# Designing a minibinder for a peroxiredoxin

The target is a peroxiredoxin from Candidatus Manganitrophaceae.

Target sequence: MKKMAIIVTRGTHNNFVTVFTMVMAAAVCEMSVRIFFRDEAVYKLSRKKISELNLSEVYRGVENELKKNYEATGMVDLQKVIQDVKSQGDVKLYTCTSSMALAGLTQEALIPEIDEPRGLTSFLLEEMDDADMILSF

Starting binder: NPGGPKVFILRILFESVPPDQQAQFAELNERFERLKAAGDLDDEEAEEIMQQYKAIRRAIRAAQ

Here is the predicted structure of the unmutated complex.
Amino acid sequence: MKKMAIIVTRGTHNNFVTVFTMVMAAAVCEMSVRIFFRDEAVYKLSRKKISELNLSEVYRGVENELKKNYEATGMVDLQKVIQDVKSQGDVKLYTCTSSMALAGLTQEALIPEIDEPRGLTSFLLEEMDDADMILSF
Amino acid sequence: NPGGPKVFILRILFESVPPDQQAQFAELNERFERLKAAGDLDDEEAEEIMQQYKAIRRAIRAAQ
């Protein structure tokens, strides 16, 4: 079984849509997926931020059009998307402990779909080192 | 579209089938398109199709 390791740094709604649609396809194709969220992506995973439709600046002026597309494809509710993704296969979600500390976030403040906080060195040595594919978003 | 993220992903998955594997997925793809066109693809039906897609892919990998 092939393994995909992903680092997610950017914390916009559209970046998460990109990541999780690709991850759902990977899970359906029977890849195992390990995702490490750091920096602003950890903020996005907080219970308070996950429902905000925060888009990359390049979409300035077309926000309503993109929102309509997300509504039509079920991509507005990211928690539901993440739940669906995890239901399709072996997908584990990890958050960077140092990024959480800098943000003042405990695991309780994050959405429950997160499997556990981890250090970068732990992810590097245990998940990235033996991965068949390594991606960054 | 009804069925949400699963319907979106299924469309991509069927479009991405390599030419030498298209016959193995043809009947399932036709069912997917028929149900989608009729508006009958709810979340439960999309999940069933997704499980059948996985089963076909497993059979192909086992034969390799």
């Amino acid at each position: 079984m092939k393994k995909m390791a992903i680092i997610v740094t950017r914390g916009t709604h559209n970046n998460f849509v990109t990541v999780f649609t690709m991850v759902m396809a990977a899970a359906v194709c029977e890849m195992s997926v390990r995702i490490f969220f750091r920096d602003e992506a950890v903020y996005k995973l907080s219970r308070k931020k996950i429902s905000e439709l925060n888009l990359s600046e390049v979409y300035r002026g077309v926000e309503n059009e993109l929102k309509k597309n997300y509504e039509a494809t079920g991509m507005v509710d990211l928690q539901k998307v993440i739940q669906d993704v995890k239901s399709q296969g072996d997908v584990k979600l990890y958050t960077c402990t140092s990024s959480m500390a800098l943000a003042g976030l405990t695991q309780e403040a994050l959405i429950p779909e997160i499997d556990e906080p981890r250090g970068l060195t732990s992810f590097l040595l245990e998940e990235m080192d033996d991965a068949d594919m390594i991606l960054s978003f | 579209n009804p069925g949400g993220p699963k319907v979106f992903i299924l469309r991509i998955l069927f479009e991405s089938v390599p030419p030498d594997q298209q016959a193995q997925f043809a009947e399932l793809n036709e069912r997917f398109e028929r149900l989608k066109a009729a508006g009958d693809l709810d979340d439960e039906e999309a999940e069933e199709i997704m499980q059948q897609y996985k089963a076909i892919r497993r059979a192909i990998r086992a034969a390799q």

All structures and binding changes described here are computational predictions, not experimental observations.

## Round 1: Asp40→Glu, Glu47→Gln and Met50→Ile

What do these three mutations do to the starting binder?

Prediction: Together they improve binding. Loop position 40 has no steady target contact either way. In helix 3, Gln47 keeps glutamate's hydrogen bond to target Gln88 without the charge, while Ile50 retains methionine's packing against target Val28 but leaves Gln88. Binder Leu13 loses target Ala25, and binder Lys54 loses a hydrogen bond to Gln88. No single mutation can take the credit, and all three carry forward.

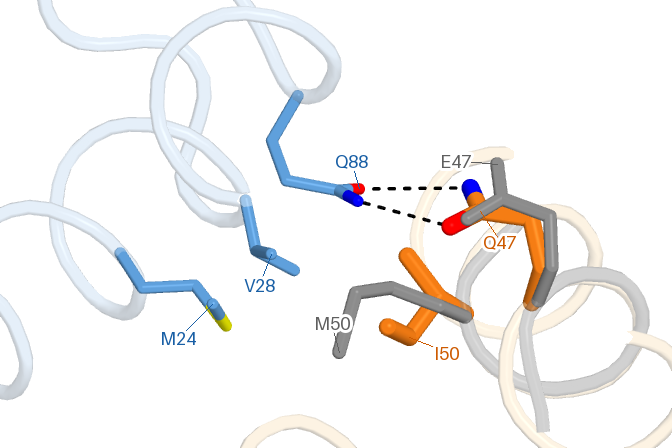
Met50→Ile and Glu47→Gln near target Met24, Val28 and Gln88, with old side chains gray, new ones orange and target residues blue. These views use one predicted model apiece and draw its polar contacts as dashes; the text follows the consensus of the predictions, so the two can differ.

## Round 2: Gln47→Ser

How does a smaller polar residue fare at this helix 3 position?

Prediction: Serine greatly destabilizes the complex. The hydrogen bond to target Gln88 disappears, probably because serine cannot reach it, although binder Leu13 regains target Ala25. Gln47 stays.

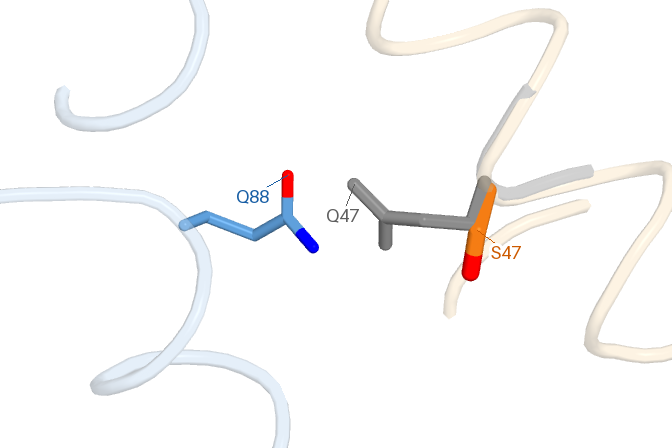
Gln47→Ser with target Gln88.

## Round 3: Lys54→Arg

Does it matter which positive residue occupies position 54 in helix 3?

Prediction: Arginine stabilizes the complex. Lysine packs against target Val28 and hydrogen-bonds to the backbone of target Gln88. Arginine keeps both contacts and adds hydrogen bonds to the Gln88 side chain and the backbones of target Ala27 and Val28. Its guanidinium group can donate to several acceptors at once, which likely explains the gain. Binder Phe8 also picks up target Thr73. Arg54 joins the best design so far.

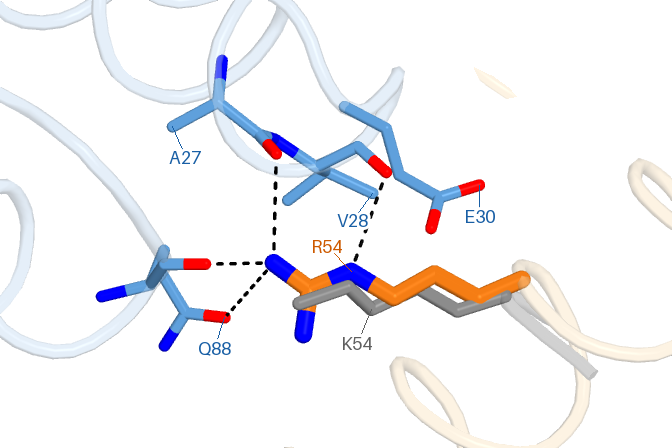
Lys54→Arg with target Ala27, Val28, Glu30 and Gln88.

## Round 4: Gln47→His

What happens with a polar ring at position 47?

Prediction: Binding is strongly impaired. Histidine only grazes target Gln88, where glutamine makes a hydrogen bond. Binder Arg54 also loses its bond to that side chain, while gaining contact with target Glu30. The ring may lack glutamine's flexible reach, and Gln47 is retained.

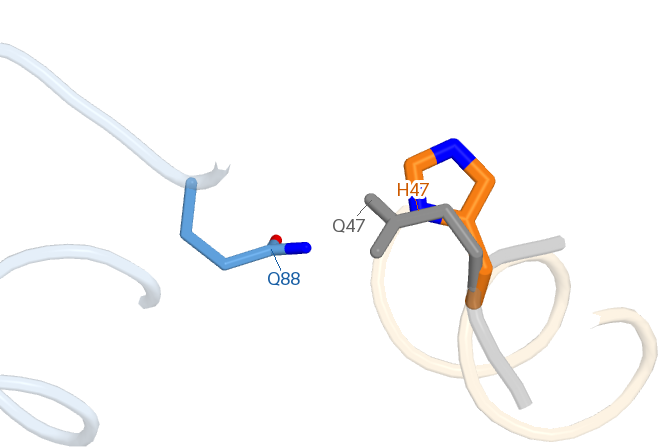
Gln47→His with target Gln88.

## Round 5: Ile50→Met

What follows from restoring methionine at position 50?

Prediction: The complex becomes much less stable. Methionine adds target Met24 to isoleucine's Val28 contact, and binder Lys6 gains a salt bridge to target Asp84. However, binder Arg54 shifts toward target Glu30, losing its Val28 packing and its bond to the target Ala27 backbone. Compact, branched isoleucine may better support this neighbor, and it stays.

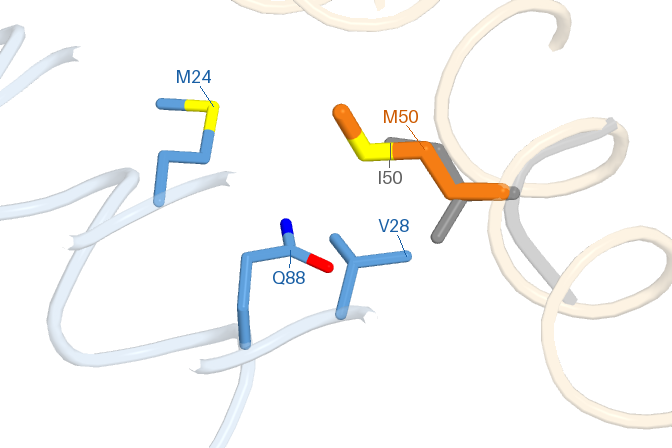
Ile50→Met with target Met24, Val28 and Gln88.

## Round 6: Asp43→Glu

What does a longer acidic side chain do here in helix 3?

Prediction: Binding is essentially unchanged. Glutamate reaches target Lys80 to form a salt bridge but, like aspartate, sits near negatively charged target Asp84. The new attraction may count for little while that repulsion persists. Asp43 remains.

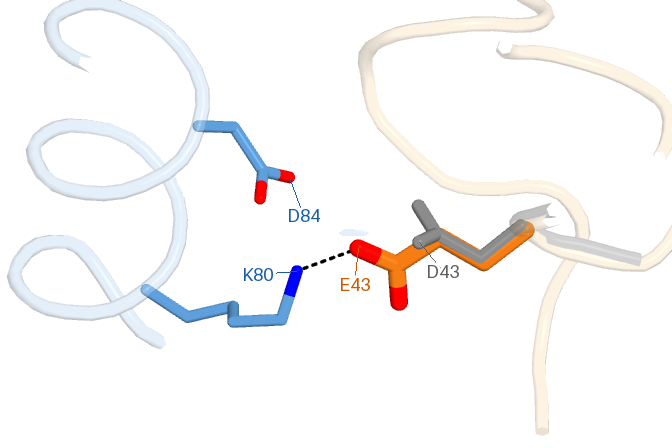
Asp43→Glu with target Lys80 and Asp84.

## Round 7: Glu27→Ala

What is the effect of trimming this helix 2 side chain?

Prediction: Stability of the complex stays about the same. Neither residue makes steady contact with the target, so there seems little to gain or lose. The binder keeps Glu27.

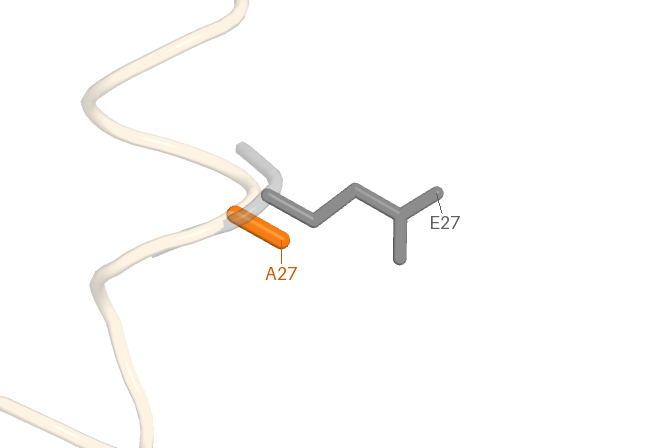
Glu27→Ala, with no target residue close enough to draw.

## Round 8: Phe8→Tyr

Does adding a hydroxyl to this helix 1 ring matter?

Prediction: It makes no appreciable difference to binding. Both rings rest against target Thr21, Thr73 and Met75, suggesting that the shared aromatic surface does the work. Phe8 is kept.

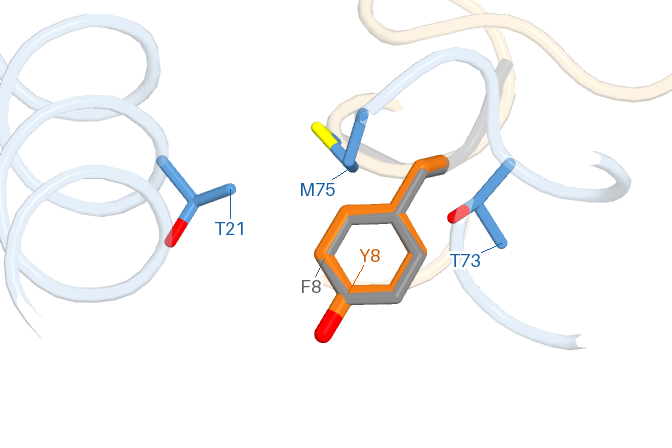
Phe8→Tyr with target Thr21, Thr73 and Met75.

## Round 9: Asn1→Gln, Tyr53→Phe and Arg58→Lys

How do three conservative mutations, one in the N-terminal loop and two in helix 3, add up?

Prediction: They sharply destabilize the complex. Asn1's hydrogen bond to the target Ala72 backbone, Tyr53's packing against target Val28 and Arg58's salt bridge to target Glu30 all vanish. Other contacts rearrange too, with binder Ile9 leaving target Ala25. Similar chemistry need not preserve geometry, but the blame cannot be divided among the three. None is adopted.

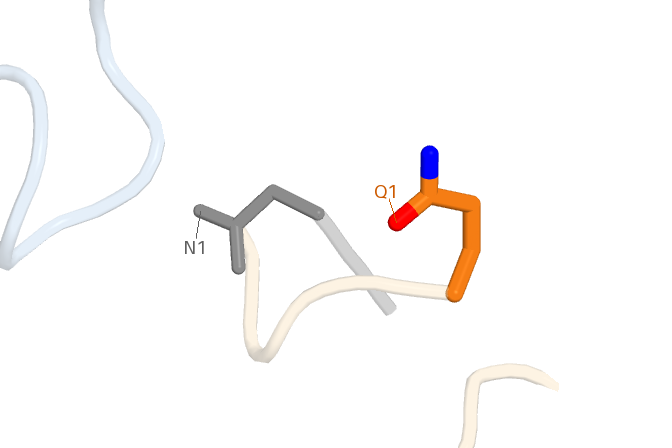
Asn1→Gln, with the old binder laid onto the new pose and no target residue close enough to draw.

## Round 10: Ile9→Phe

How does a larger hydrophobic residue fare at position 9 in helix 1?

Prediction: Phenylalanine impairs binding. Isoleucine packs against target Thr21, Met24 and Ala25; the ring leaves Ala25 and extends to target Phe20, Met75, Val81 and Val85. Meanwhile binder Phe8 loses Thr21, Ile50 trades target Val28 for Met24, and Arg57 loses its bond to the target Cys29 backbone. The extra bulk probably displaces these neighbors. Ile9 stays for this comparison.

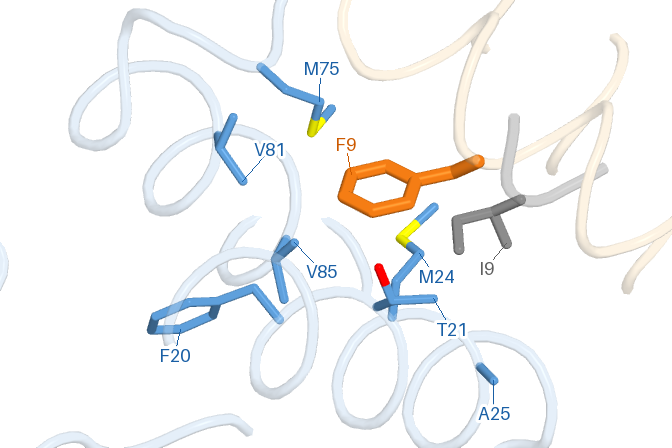
Ile9→Phe with target Phe20, Thr21, Met24, Ala25, Met75, Val81 and Val85.

## Round 11: Arg58→Glu

What does reversing this helix 3 charge do?

Prediction: The reversal severely destabilizes the complex. Arginine packs against target Glu30 and forms a salt bridge with it. Glutamate instead puts two negative charges together, likely turning attraction into repulsion. Arg58 is retained.

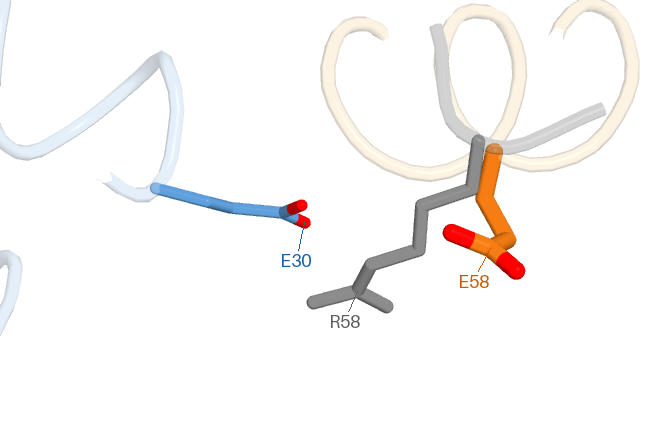
Arg58→Glu with target Glu30.

## Round 12: Lys6→Asn, Ile50→Leu and Arg57→Phe

What comes of one mutation in helix 1 and two in helix 3?

Prediction: Binding is heavily impaired, and the variant has no reliable placement on the target. Beforehand, Lys6 only brushes target Met24, Asp84 and Gln88, Ile50 packs against target Val28, and Arg57 hydrogen-bonds to the target Cys29 backbone. Phenylalanine's side chain cannot make that bond, but any of the three mutations could be responsible. All are dropped.

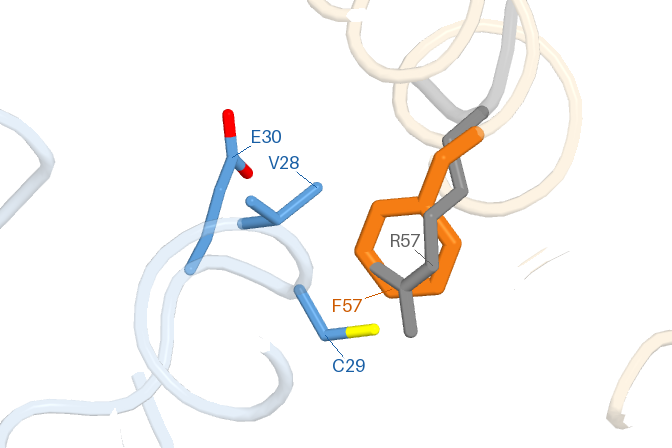
Arg57→Phe with target Val28, Cys29 and Glu30.

## Round 13: Pro5→Thr

What changes when threonine replaces proline at the start of helix 1?

Prediction: Binding holds roughly steady. Proline packs against target Gly74 and Met75. Threonine, which has a hydroxyl and a free backbone NH, instead touches target Met24 and hydrogen-bonds to the backbones of target Thr73 and Gly74. The two arrangements appear to be an even trade, and Pro5 remains.

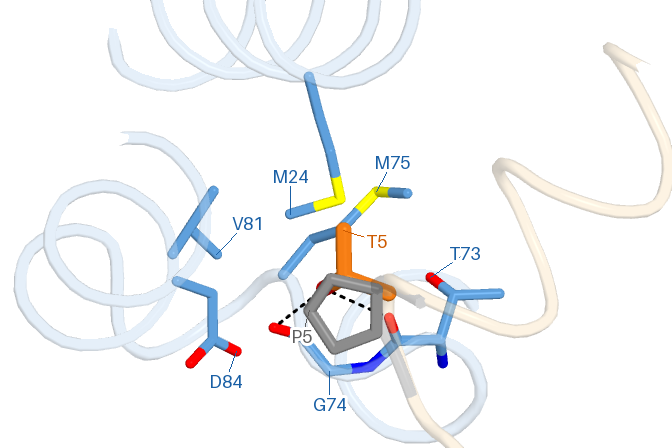
Pro5→Thr with target Met24, Thr73, Gly74, Met75, Val81 and Asp84.

## Round 14: Ile9→Val

How does a smaller hydrophobic residue fare at position 9?

Prediction: Valine improves binding. It keeps isoleucine's contacts with target Thr21, Met24 and Ala25, and binder Arg54 gains packing against target Glu30. The contacts alone do not clearly explain the gain, but the phenylalanine result also suggests that space here is tight. Val9 enters the best design so far.

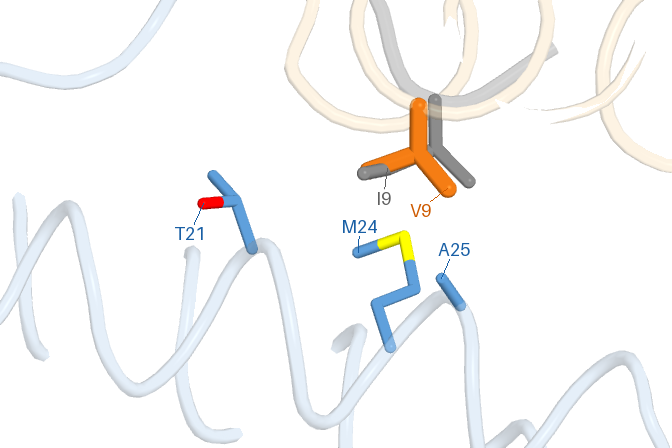
Ile9→Val with target Thr21, Met24 and Ala25.

## Round 15: Pro2→Asn, Glu27→Ala and Arg61→Leu

What do these mutations in the N-terminal loop, helix 2 and helix 3 do together?

Prediction: They greatly destabilize the complex, leaving its arrangement uncertain. None of the original residues steadily touches the target, so contacts offer no explanation. Glu27→Ala alone was neutral earlier, which casts suspicion on the other two or on the combination. None carries forward.

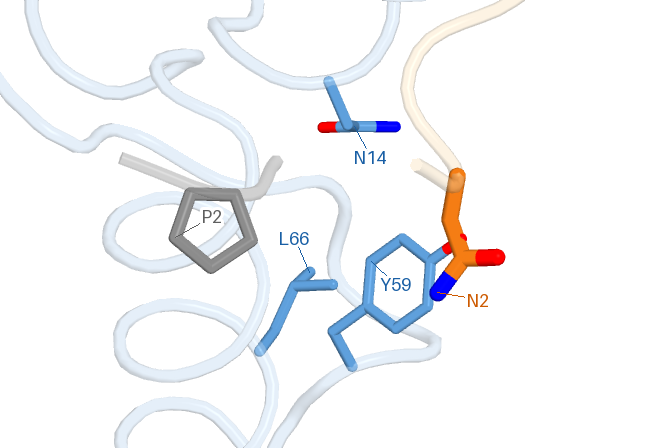
Pro2→Asn, with the variant laid onto the earlier design's pose, near target Asn14, Tyr59 and Leu66.

## Round 16: Arg58→His

What does histidine do at position 58?

Prediction: It impairs binding severely, and no dependable bound structure emerges. Shorter and mostly uncharged, histidine probably cannot reproduce arginine's salt bridge to target Glu30. Arg58 stays.

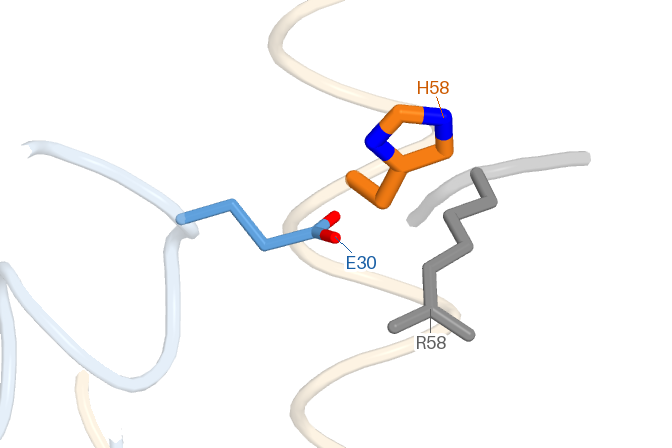
Arg58→His, with the variant laid onto the earlier design's pose, near target Glu30.

## The best design overall

The round 14 design carries Ile9→Val, Asp40→Glu, Glu47→Gln, Met50→Ile and Lys54→Arg. It is predicted to bind far better than the starting binder, with a confidently modelled interface.

Final binder: NPGGPKVFVLRILFESVPPDQQAQFAELNERFERLKAAGELDDEEAQEIIQQYRAIRRAIRAAQ

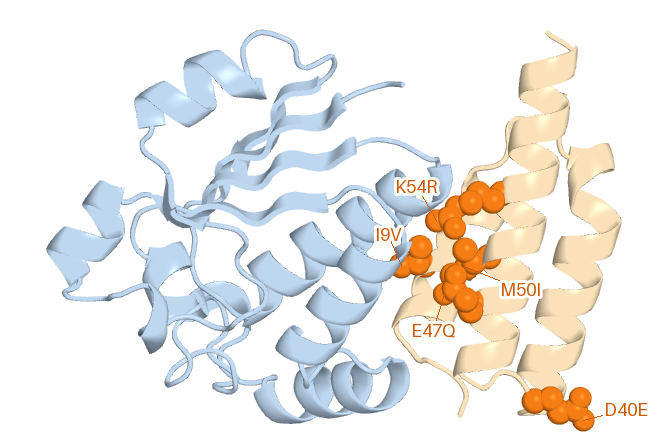
The whole final complex, with the target pale blue, the binder pale orange and side chains that differ from the start as orange spheres.

## What this target wants from a binder

The predictions favor closely fitted hydrophobic packing from helices 1 and 3. Binder position 9 prefers a small branched residue against target Thr21, Met24 and Ala25, while either phenylalanine or tyrosine suits position 8. Binder Leu13, Ile50 and Tyr53 surround target Val28, with isoleucine preferred over methionine at 50.

Along helix 3, they favor polar side chains with reach: Gln47 for target Gln88, Arg54 for Gln88 and the backbones of target Ala27 and Val28, and Arg58 for target Glu30. Arg57 bonds to the target Cys29 backbone, though it is never tested alone. Binder positions 5, 27 and 43 tolerate the single mutations tried.

The predictions argue against a bulky ring at binder position 9, serine or histidine at 47, and glutamate or histidine at 58. Added contacts are no guarantee of better modelled binding, especially when they come at the expense of a neighbor's.